# An antibody Fv against a Slashvirus phage protein

The binder covered a patch of a Slashvirus phage protein formed by two helices and the loops beside them, with hydrophobic side chains at its centre and polar groups around the edge. All structures and outcomes here were computed: binding effects were predicted from modelled interfaces, not measured.

Target sequence: MRMINMKTIIDTIKEETKTFIAVNGHKPDTVALGAIQRQAIKEYLKTCTFTSDKMLESNVICGLKIVEAITPDQVSVYKELW

Starting Fv: VH: QVQLVQSGAEVKKPGSSVKVSCKASGGTLDLSAVSWVRQAPGQGLEWMGWILFFFRITNYAQKFQGRVIITADESSNTAYMELNSLKSEDTAVYYCAKFEIDDNYDIDKFRFKGKEIWGQGTMVTVSS VL: DIVLTQTPLSLPVSLGDQASISCRSSQSLSDGRGGSILHWYLQKPGQSPKLLIYKFSNRASGVPDRFSGSGSGTDFTLKISRVEAEDLGVYFCSQDSSSGTITFGAGTKLELK

Backbone model:
């Protein structure tokens, strides 16, 4: 699996968030991430001082809840219903 | 280049809470850890906790577990530390400090320390 | 928690002296990647702490080369080859444990005789 740079992931999420706000007039709360992005986040968190199984289960990035996307390189932001 | 600007001094009564802000200017807190450290008058440094800003993952010193809440507001580039159930022993200067990981370098947690930046400190006085 | 014991707590010097400050940890400070997670700070009166040395031997940006750090395992030393007036203040060692906790030594006050 090709590892993607964390900065690239963050910048992509920020661009998608800006686009979402421009189109919808409100902030997203969720980001769907493909396996490539989720693996990169996992490897990044392993380099921090908290690598316990609990810490590796972080489900937030850039203030957005992470959900799994089937497409391996997907980065899509949205607002969940409710 | 990047500066951390903290909120102003506060005087509090015992039993109340305080929330200190730490805003980055001239840069972001994106891939930063933000640590909170306090110093009672004439005393040494005492670590309270940190947050991985974009991940909102926190770790608290055992002494403050249950009384401290560290949060992040990504949209305002600001971290917060809230200390509850204040006692006179909580009188101190409270500092925030940020540590960066630059993803163009080795992604080891200890690279944070190479480019560490501290806020100016916030005096919190707890008196009846 | 890891305890850091600094000695001495007060270190009177004359300008131009060599100075040596010790920090001993209750546990080994290896980071598992060939380094040690011990750092040194200087706090001058009325100022925030300033990072001097990170990962026991690396000087932070802008720190003069008269400052050096050494050590391994549980024993670490900060040396100043020629003390200058701007070096006066309180020196703290600190560590970042693998569990993500941070602790500080009690500090060493470097002051004029």
């Amino acid at each position: 699996m090709r590892m993607i740079n964390m900065k690239t992931i963050i910048d992509t999420i920020k661009e998608e968030t800006k686009t979402f706000i421009a189109v919808n007039g409100h902030k997203p709360d969720t980001v769907a991430l493909g396996a490539i992005q989720r693996q990169a986040i996992k490897e990044y968190l392993k380099t921090c001082t908290f690598t316990s199984d609990k810490m590796l289960e972080s489900n937030v990035i850039c203030g957005l809840k992470i959900v799994e996307a089937i497409t391996p390189d997907q980065v899509s932001v949205y607002k969940e219903l409710w | 280049q990047v500066q951390l600007v903290q909120s102003g001094a506060e005087v509090k009564k015992p039993g109340s809470s305080v929330k200190v802000s730490c805003k980055a200017s001239g840069g972001t807190l994106d891939l930063s850890a933000v640590s909170w450290v306090r110093q009672a008058p004439g005393q040494g440094l005492e670590w309270m906790g940190w947050i991985l800003f974009f991940f909102r993952i926190t770790n608290y010193a055992q002494k403050f577990q249950g009384r401290v809440i560290i949060t992040a507001d990504e949209s305002s580039n600001t971290a917060y530390m809230e200390l509850n159930s204040l006692k006179s022993e909580d009188t101190a200067v409270y500092y925030c400090a940020k540590f960066e990981i630059d993803d163009n370098y080795d992604i080891d947690k200890f690279r944070f320390k190479g480019k560490e930046i501290w806020g100016q400190g916030t005096m919190v006085t707890v008196s009846s | 928690d890891i305890v850091l014991t600094q000695t001495p707590l007060s270190l009177p010097v004359s300008l131009g002296d060599q100075a040596s400050i010790s920090c001993r940890s209750s546990q080994s400070l290896s980071d598992g990647r060939g380094g040690s997670i011990l750092h040194w700070y200087l706090q001058k009166p009325g100022q925030s702490p300033k990072l001097l040395i990170y990962k026991f031997s690396n000087r932070a940006s802008g720190v003069p080369d008269r400052f050096s750090g050494s050590g391994s395992g549980t024993d670490f030393t900060l040396k100043i080859s020629r003390v200058e007036a701007e070096d006066l203040g309180v020196y703290f060692c600190s560590q970042d444990s693998s569990s993500g906790t941070i602790t500080f030594g009690a500090g060493t006050k470097l002051e004029l005789k």

HC and LC denote the binder's heavy and light chains, each numbered sequentially rather than by an antibody scheme.

At the start, HC Phe54 and Phe55 of CDR-H2 lay against the two helices and the target loop around Ile61. HC Asp30 formed a salt bridge with target Lys14, while CDR-H3 reached target Asn5, Lys7 and Tyr44. Each candidate was made from, and compared with, the best design so far.

## CDR-H2, CDR-L3 and CDR-H3

Candidate 1 changed HC isoleucine 57 to tryptophan and was predicted to bind more weakly. The isoleucine in CDR-H2 had rested against target Leu45 and Ser58, whereas the mutant could not be placed reliably. The broad indole was probably too large for that space.

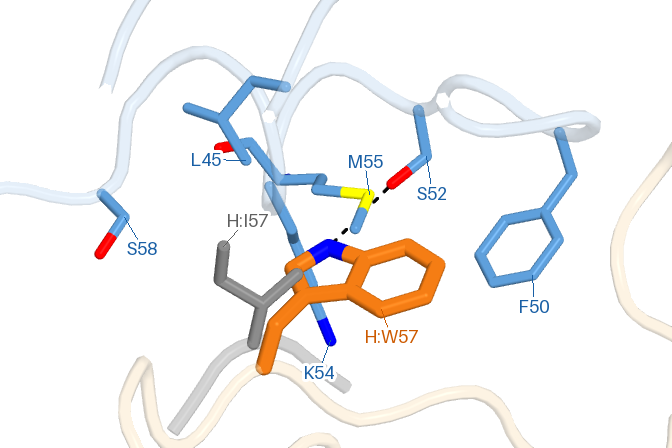
HC isoleucine 57 to tryptophan near target Leu45 and Ser58, with the old side chain gray, the new one orange and target residues blue. Dashes in these pictures mark polar contacts in a single prediction; the text goes by what most predictions agree on, which may be fewer bonds.

Candidate 2 paired LC serine 97 to glutamine with LC glycine 100 to histidine, and predicted binding was about the same. Both CDR-L3 positions had only grazed target Thr49. Gln97 now brushed target Phe50, and His100 met Thr49 and hydrogen-bonded to the backbone of target Cys48. HC Asp103 meanwhile lost its hydrogen bond to target Lys7, so gains and losses may have cancelled. Neither mutation was kept.

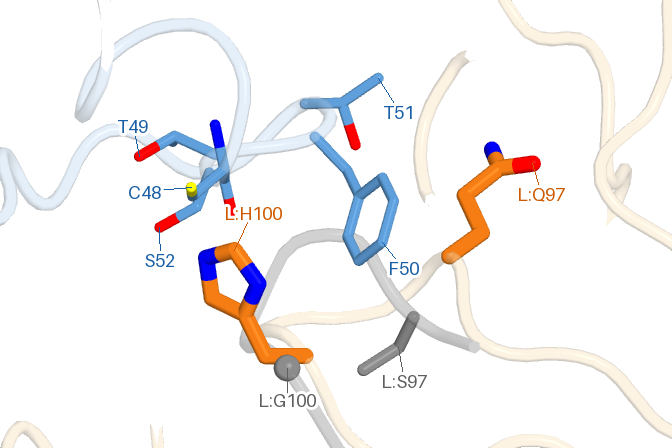
LC serine 97 to glutamine and glycine 100 to histidine beside target Cys48, Thr49 and Phe50.

With HC aspartate 103 to tyrosine and HC isoleucine 107 to glutamine, candidate 3 came out behind in the prediction. In CDR-H3, Asp103 had contacted target Asn5 and Lys7, bonding to the lysine's backbone, while Ile107 had skimmed target Thr47. No dependable binding mode emerged, leaving each mutation's share unclear.

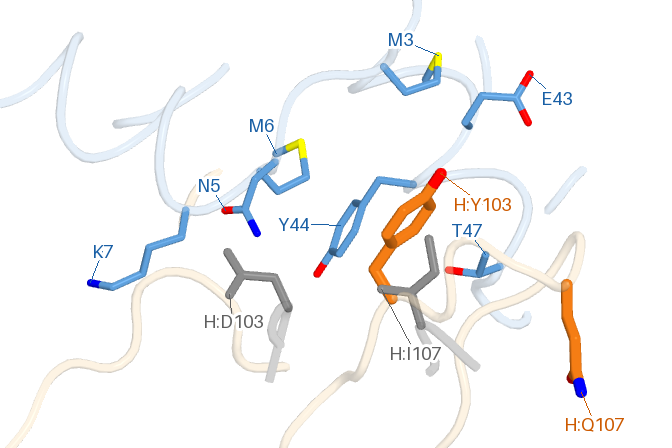
HC aspartate 103 to tyrosine and isoleucine 107 to glutamine, overlaid on the earlier pose near target Asn5, Lys7 and Thr47.

Candidate 4, HC leucine 52 to tyrosine, was a far poorer predicted binder. The CDR-H2 leucine had sat against target Cys48, and the mutant's position on the target was uncertain. A longer, rigid ring with a hydroxyl may not have fitted this nonpolar contact.

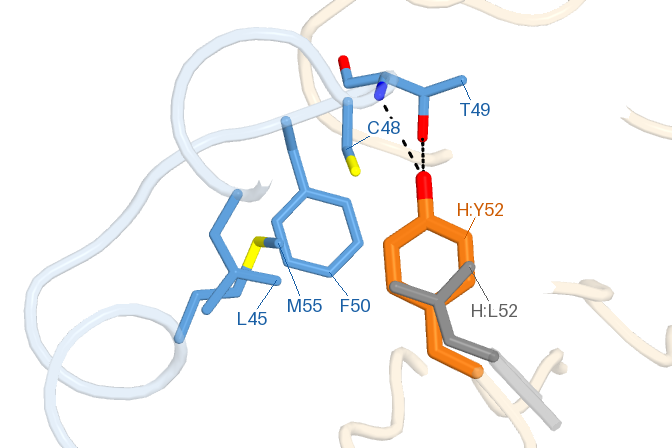
HC leucine 52 to tyrosine near target Leu45, Cys48 and Phe50.

Candidate 5 changed only HC aspartate 103 to leucine and scored below the best design so far. Again no reliable complex formed. A carboxylate suits the exposed backbone NH groups at the start of a helix, as well as the nearby charge of target Lys7. Neither leucine nor tyrosine offers one, which could account for both results.

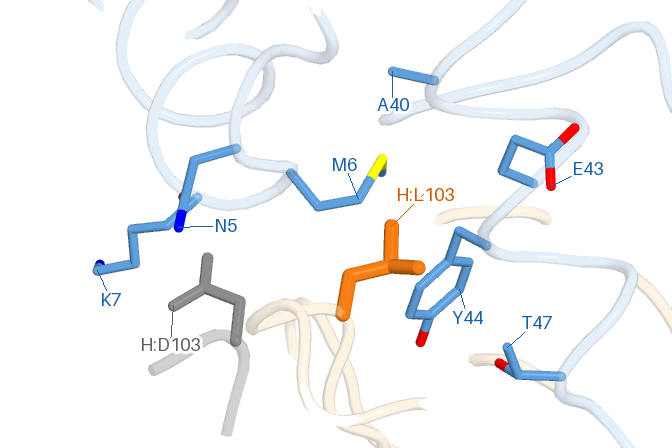
HC aspartate 103 to leucine, overlaid on the earlier pose near target Asn5, Met6 and Lys7.

Candidate 6, HC phenylalanine 55 to valine, was predicted to bind more tightly and became the best design so far. The ring had touched target Met6, Ile41, Tyr44, Leu45 and Ile61. Valine instead lay against target Ser58 and made a backbone hydrogen bond to it. HC Phe54 gained target Met6 while losing side contacts with Lys14 and Cys62, and HC Asp30 and Leu31 reached target Ile10. The smaller residue apparently let its neighbours settle differently, outweighing even the loss of the HC Asp103 hydrogen bond.

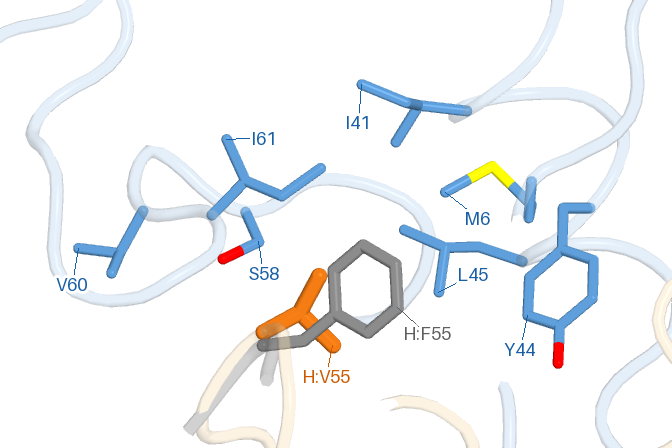
HC phenylalanine 55 to valine among target Tyr44, Leu45, Ser58 and Ile61.

## Around target Tyr44 and the Phe50 loop

Candidate 7 combined HC isoleucine 101 to leucine with LC glycine 34 to tyrosine, and predicted binding was stronger. Leu101 in CDR-H3 touched target Tyr44 more lightly than isoleucine had. Tyr34 in CDR-L1 reached target Ser52, where glycine had made no lasting contact, and HC Asp103 regained contact with target Lys7. The added reach may have helped, but neither mutation was tested alone. Both were carried forward.

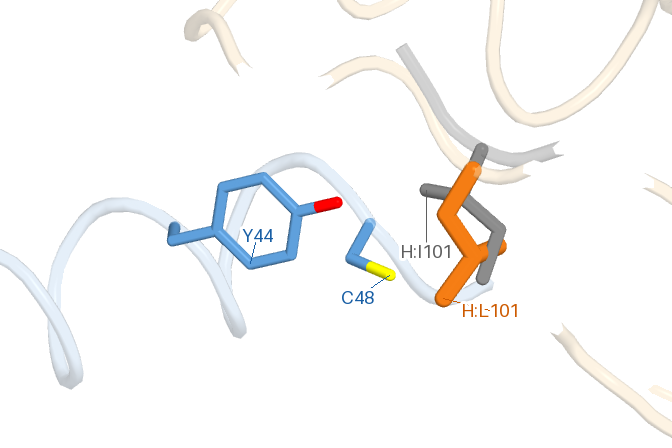
HC isoleucine 101 to leucine beside target Tyr44 and Cys48.

Candidate 8, with HC phenylalanine 99 to arginine and HC lysine 109 to tyrosine, came out ahead in the prediction. Neither CDR-H3 position had engaged the target consistently. Now Arg99 grazed target Phe50, and Tyr109 grazed target Thr47 and Thr49. More notably, the unchanged HC Arg111 settled against target Tyr44 and hydrogen-bonded to Thr47, suggesting that the pair acted through the shape of the loop. Both were kept.

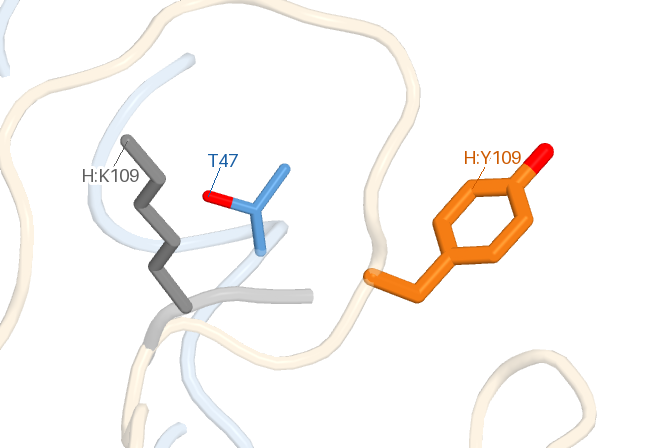
HC lysine 109 to tyrosine near target Thr47, with the earlier binder overlaid on the new pose.

Candidate 9 made HC phenylalanine 54 to leucine and HC arginine 111 to valine, and was predicted to bind far more weakly. Phe54 had nestled among target Met6, Ile10, Tyr44 and Ile61, with a backbone-to-backbone hydrogen bond to target Cys62. Arg111 had spanned target Tyr44, Thr47 and Cys48. The mutant found no trustworthy placement. Shortening two well-connected side chains probably removed too much, though their effects could not be separated.

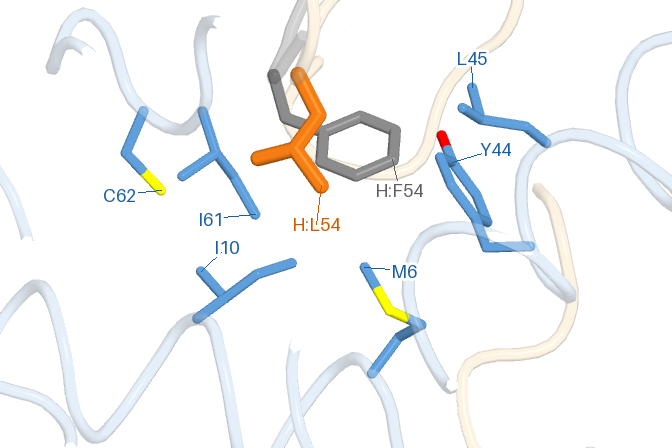
HC phenylalanine 54 to leucine among target Met6, Ile10, Tyr44 and Ile61.

HC tryptophan 50 to methionine, in candidate 10, left predicted binding essentially unchanged. Both side chains leaned on target Phe50, which HC Ile57 now also touched. A flexible hydrophobic residue seemed to serve as well as the ring at this CDR-H2 position. Tryptophan stayed.

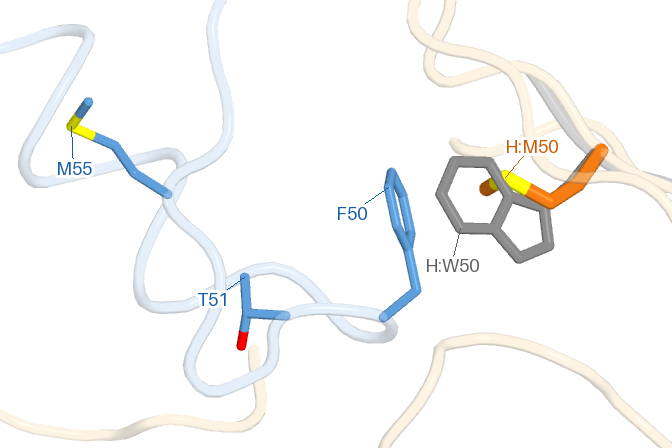
HC tryptophan 50 to methionine beside target Phe50.

Candidate 11, HC leucine 101 to tryptophan, scored far below the best design so far. Leucine had only brushed target Tyr44 and Cys48. Tryptophan pressed more firmly on Cys48, but HC Arg111 lost its hydrogen bond to target Thr47, and framework HC Glu74 lost its packing against target Gly63. The bulk likely displaced more useful contacts than it added.

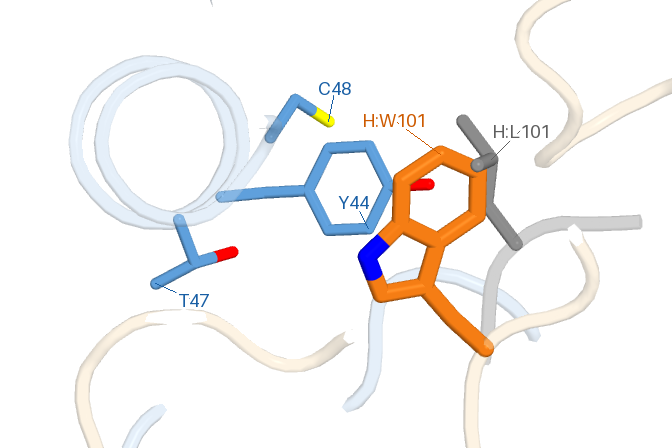
HC leucine 101 to tryptophan near target Tyr44, Thr47 and Cys48.

## The heavy-chain loops and their surroundings

Candidate 12 carried HC phenylalanine 54 to asparagine and HC phenylalanine 110 to tyrosine, and was a poorer predicted binder. Asn54 kept target Ile10 and the backbone bond to Cys62 but gave up Met6, Tyr44 and Ile61. In CDR-H3, Tyr110 merely skimmed target Thr47 and Thr49, where phenylalanine had rested on Thr49. A small amide is a poor match for a hydrophobic pocket, although Tyr110 may have contributed too.

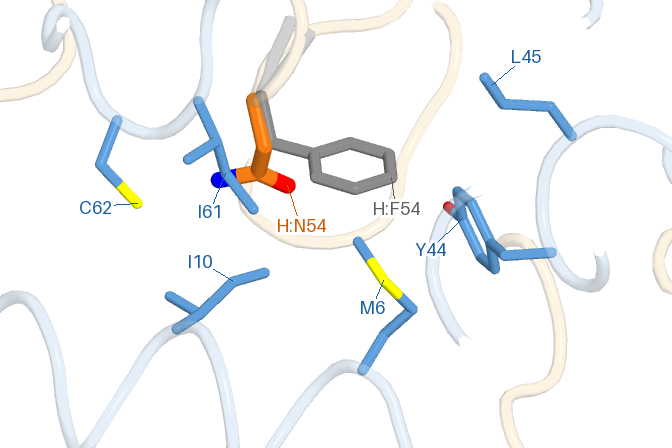
HC phenylalanine 54 to asparagine among target Met6, Ile10, Ile61 and Cys62.

For candidate 13, HC valine 55 to proline with HC aspartate 108 to histidine, predicted binding was much weaker. Pro55 met target Leu45 and Cys48 instead of bonding to Ser58, and the faint contact at CDR-H3 position 108 moved from target Thr47 to Thr49. The binder shifted, and HC Phe54 lost target Ile10 and its backbone bond to Cys62. Proline restricts the backbone and lacks an NH, making it the likelier cause, though it was not isolated.

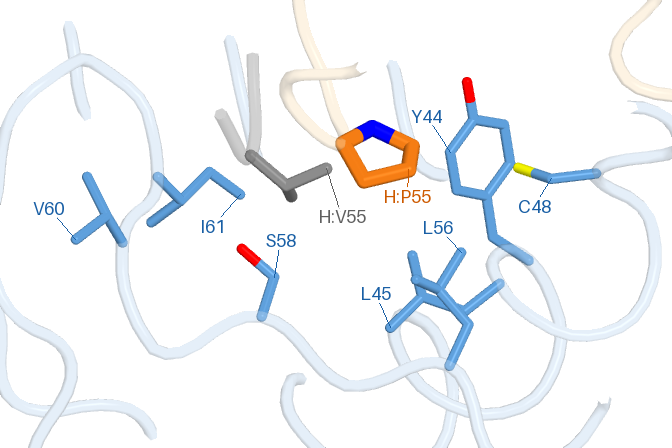
HC valine 55 to proline near target Leu45, Cys48 and Ser58.

Candidate 14 joined HC leucine 101 to phenylalanine with LC isoleucine 102 to phenylalanine and came out behind in the prediction. HC Phe101 lay against target Cys48 and Phe50, while position 102 in CDR-L3 touched Phe50 as before. However, hydrogen bonds from HC Asp102 to target Tyr44 and from HC Tyr105 to target Ala40 disappeared. As with tryptophan, a ring at 101 may have pushed CDR-H3 out of place.

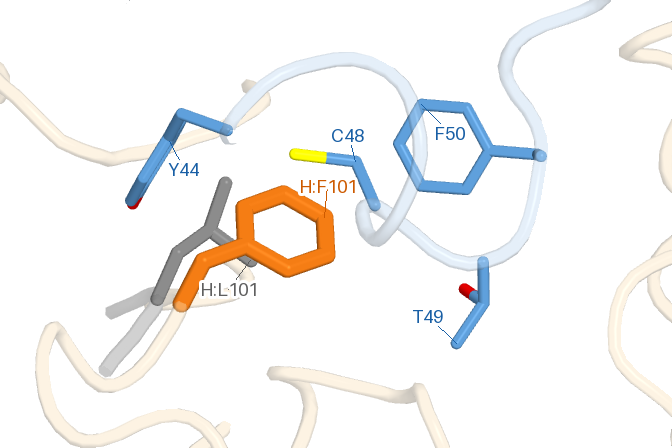
HC leucine 101 to phenylalanine near target Tyr44, Cys48 and Phe50.

Candidate 15, HC arginine 56 to glutamine, scored about level with the best design so far and was not kept. Either CDR-H2 side chain lay against target Val60, so the positive charge appeared dispensable. HC Glu74 lost its hold on target Gly63, while HC Phe112 gained target Thr49.

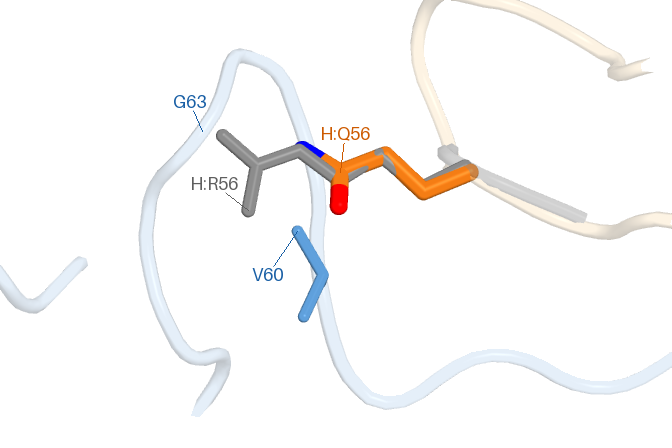
HC arginine 56 to glutamine near target Val60 and Gly63.

Candidate 16 combined HC tyrosine 105 to glutamate with LC arginine 33 to proline, and predicted binding hardly changed. Tyr105 in CDR-H3 had covered target Met3, Asn5, Glu43 and Tyr44 and bonded to the Ala40 backbone, whereas glutamate just grazed Met3. Position 33 in CDR-L1 had no stable contact in either form. The contacts did not explain why so large a loss cost so little. Neither mutation was retained.

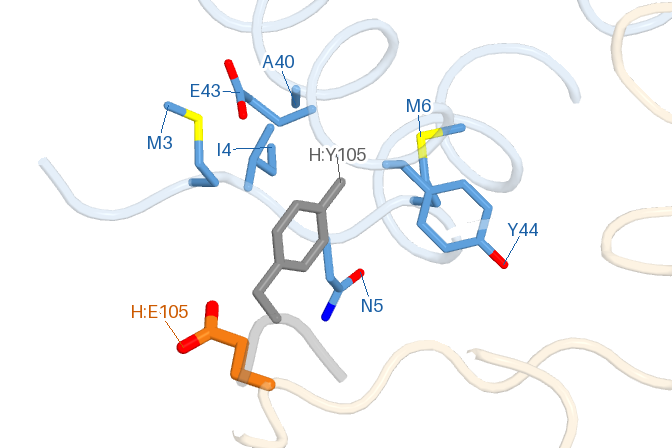
HC tyrosine 105 to glutamate near target Met3, Asn5, Glu43 and Tyr44.

## What the target wants from a binder

The best design overall was candidate 8, carrying HC Val55, Arg99, Leu101 and Tyr109 and LC Tyr34. It was a far better predicted binder than the starting Fv, with a confidently modelled interface.

Final Fv: VH: QVQLVQSGAEVKKPGSSVKVSCKASGGTLDLSAVSWVRQAPGQGLEWMGWILFFVRITNYAQKFQGRVIITADESSNTAYMELNSLKSEDTAVYYCAKRELDDNYDIDYFRFKGKEIWGQGTMVTVSS VL: DIVLTQTPLSLPVSLGDQASISCRSSQSLSDGRYGSILHWYLQKPGQSPKLLIYKFSNRASGVPDRFSGSGSGTDFTLKISRVEAEDLGVYFCSQDSSSGTITFGAGTKLELK

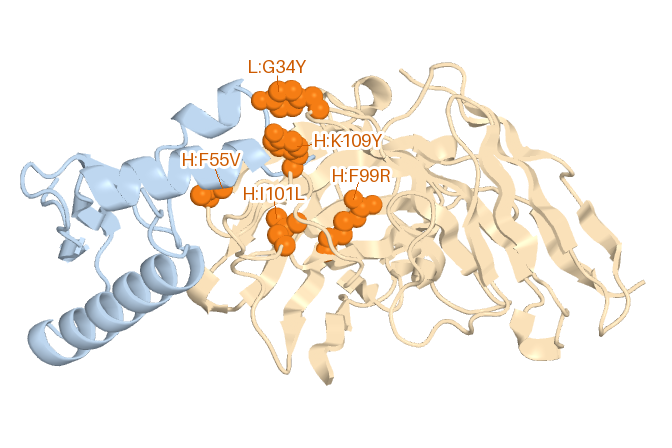
The final complex, with the target pale blue, the binder pale orange and side chains that differ from the start as orange spheres.

The predictions favored a hydrophobic centre over target Met6, Ile10, Tyr44 and Ile61, occupied by HC Phe54 with HC Leu31 alongside. They preferred valine to phenylalanine at HC 55, and aliphatic residues to large rings at HC 52, 57 and 101. Polar contacts surrounded this centre: HC Asp30 with target Lys14, HC Asp103 with the target Met6 and Lys7 backbone, HC Arg111 with target Thr47, and CDR-H2 backbone bonds to target Ser58 and Cys62. The evidence for Phe54 and Arg111 came only from paired mutations, and Asp30 and Leu31 were never varied.

HC 50, 56 and 105 tolerated the replacements tried. The predictions argued against crowding the surface around target Leu45 and Cys48, making HC 103 hydrophobic, and probably placing proline at HC 55. They favored side chains that left neighbouring contacts well seated over those that simply touched more of the target.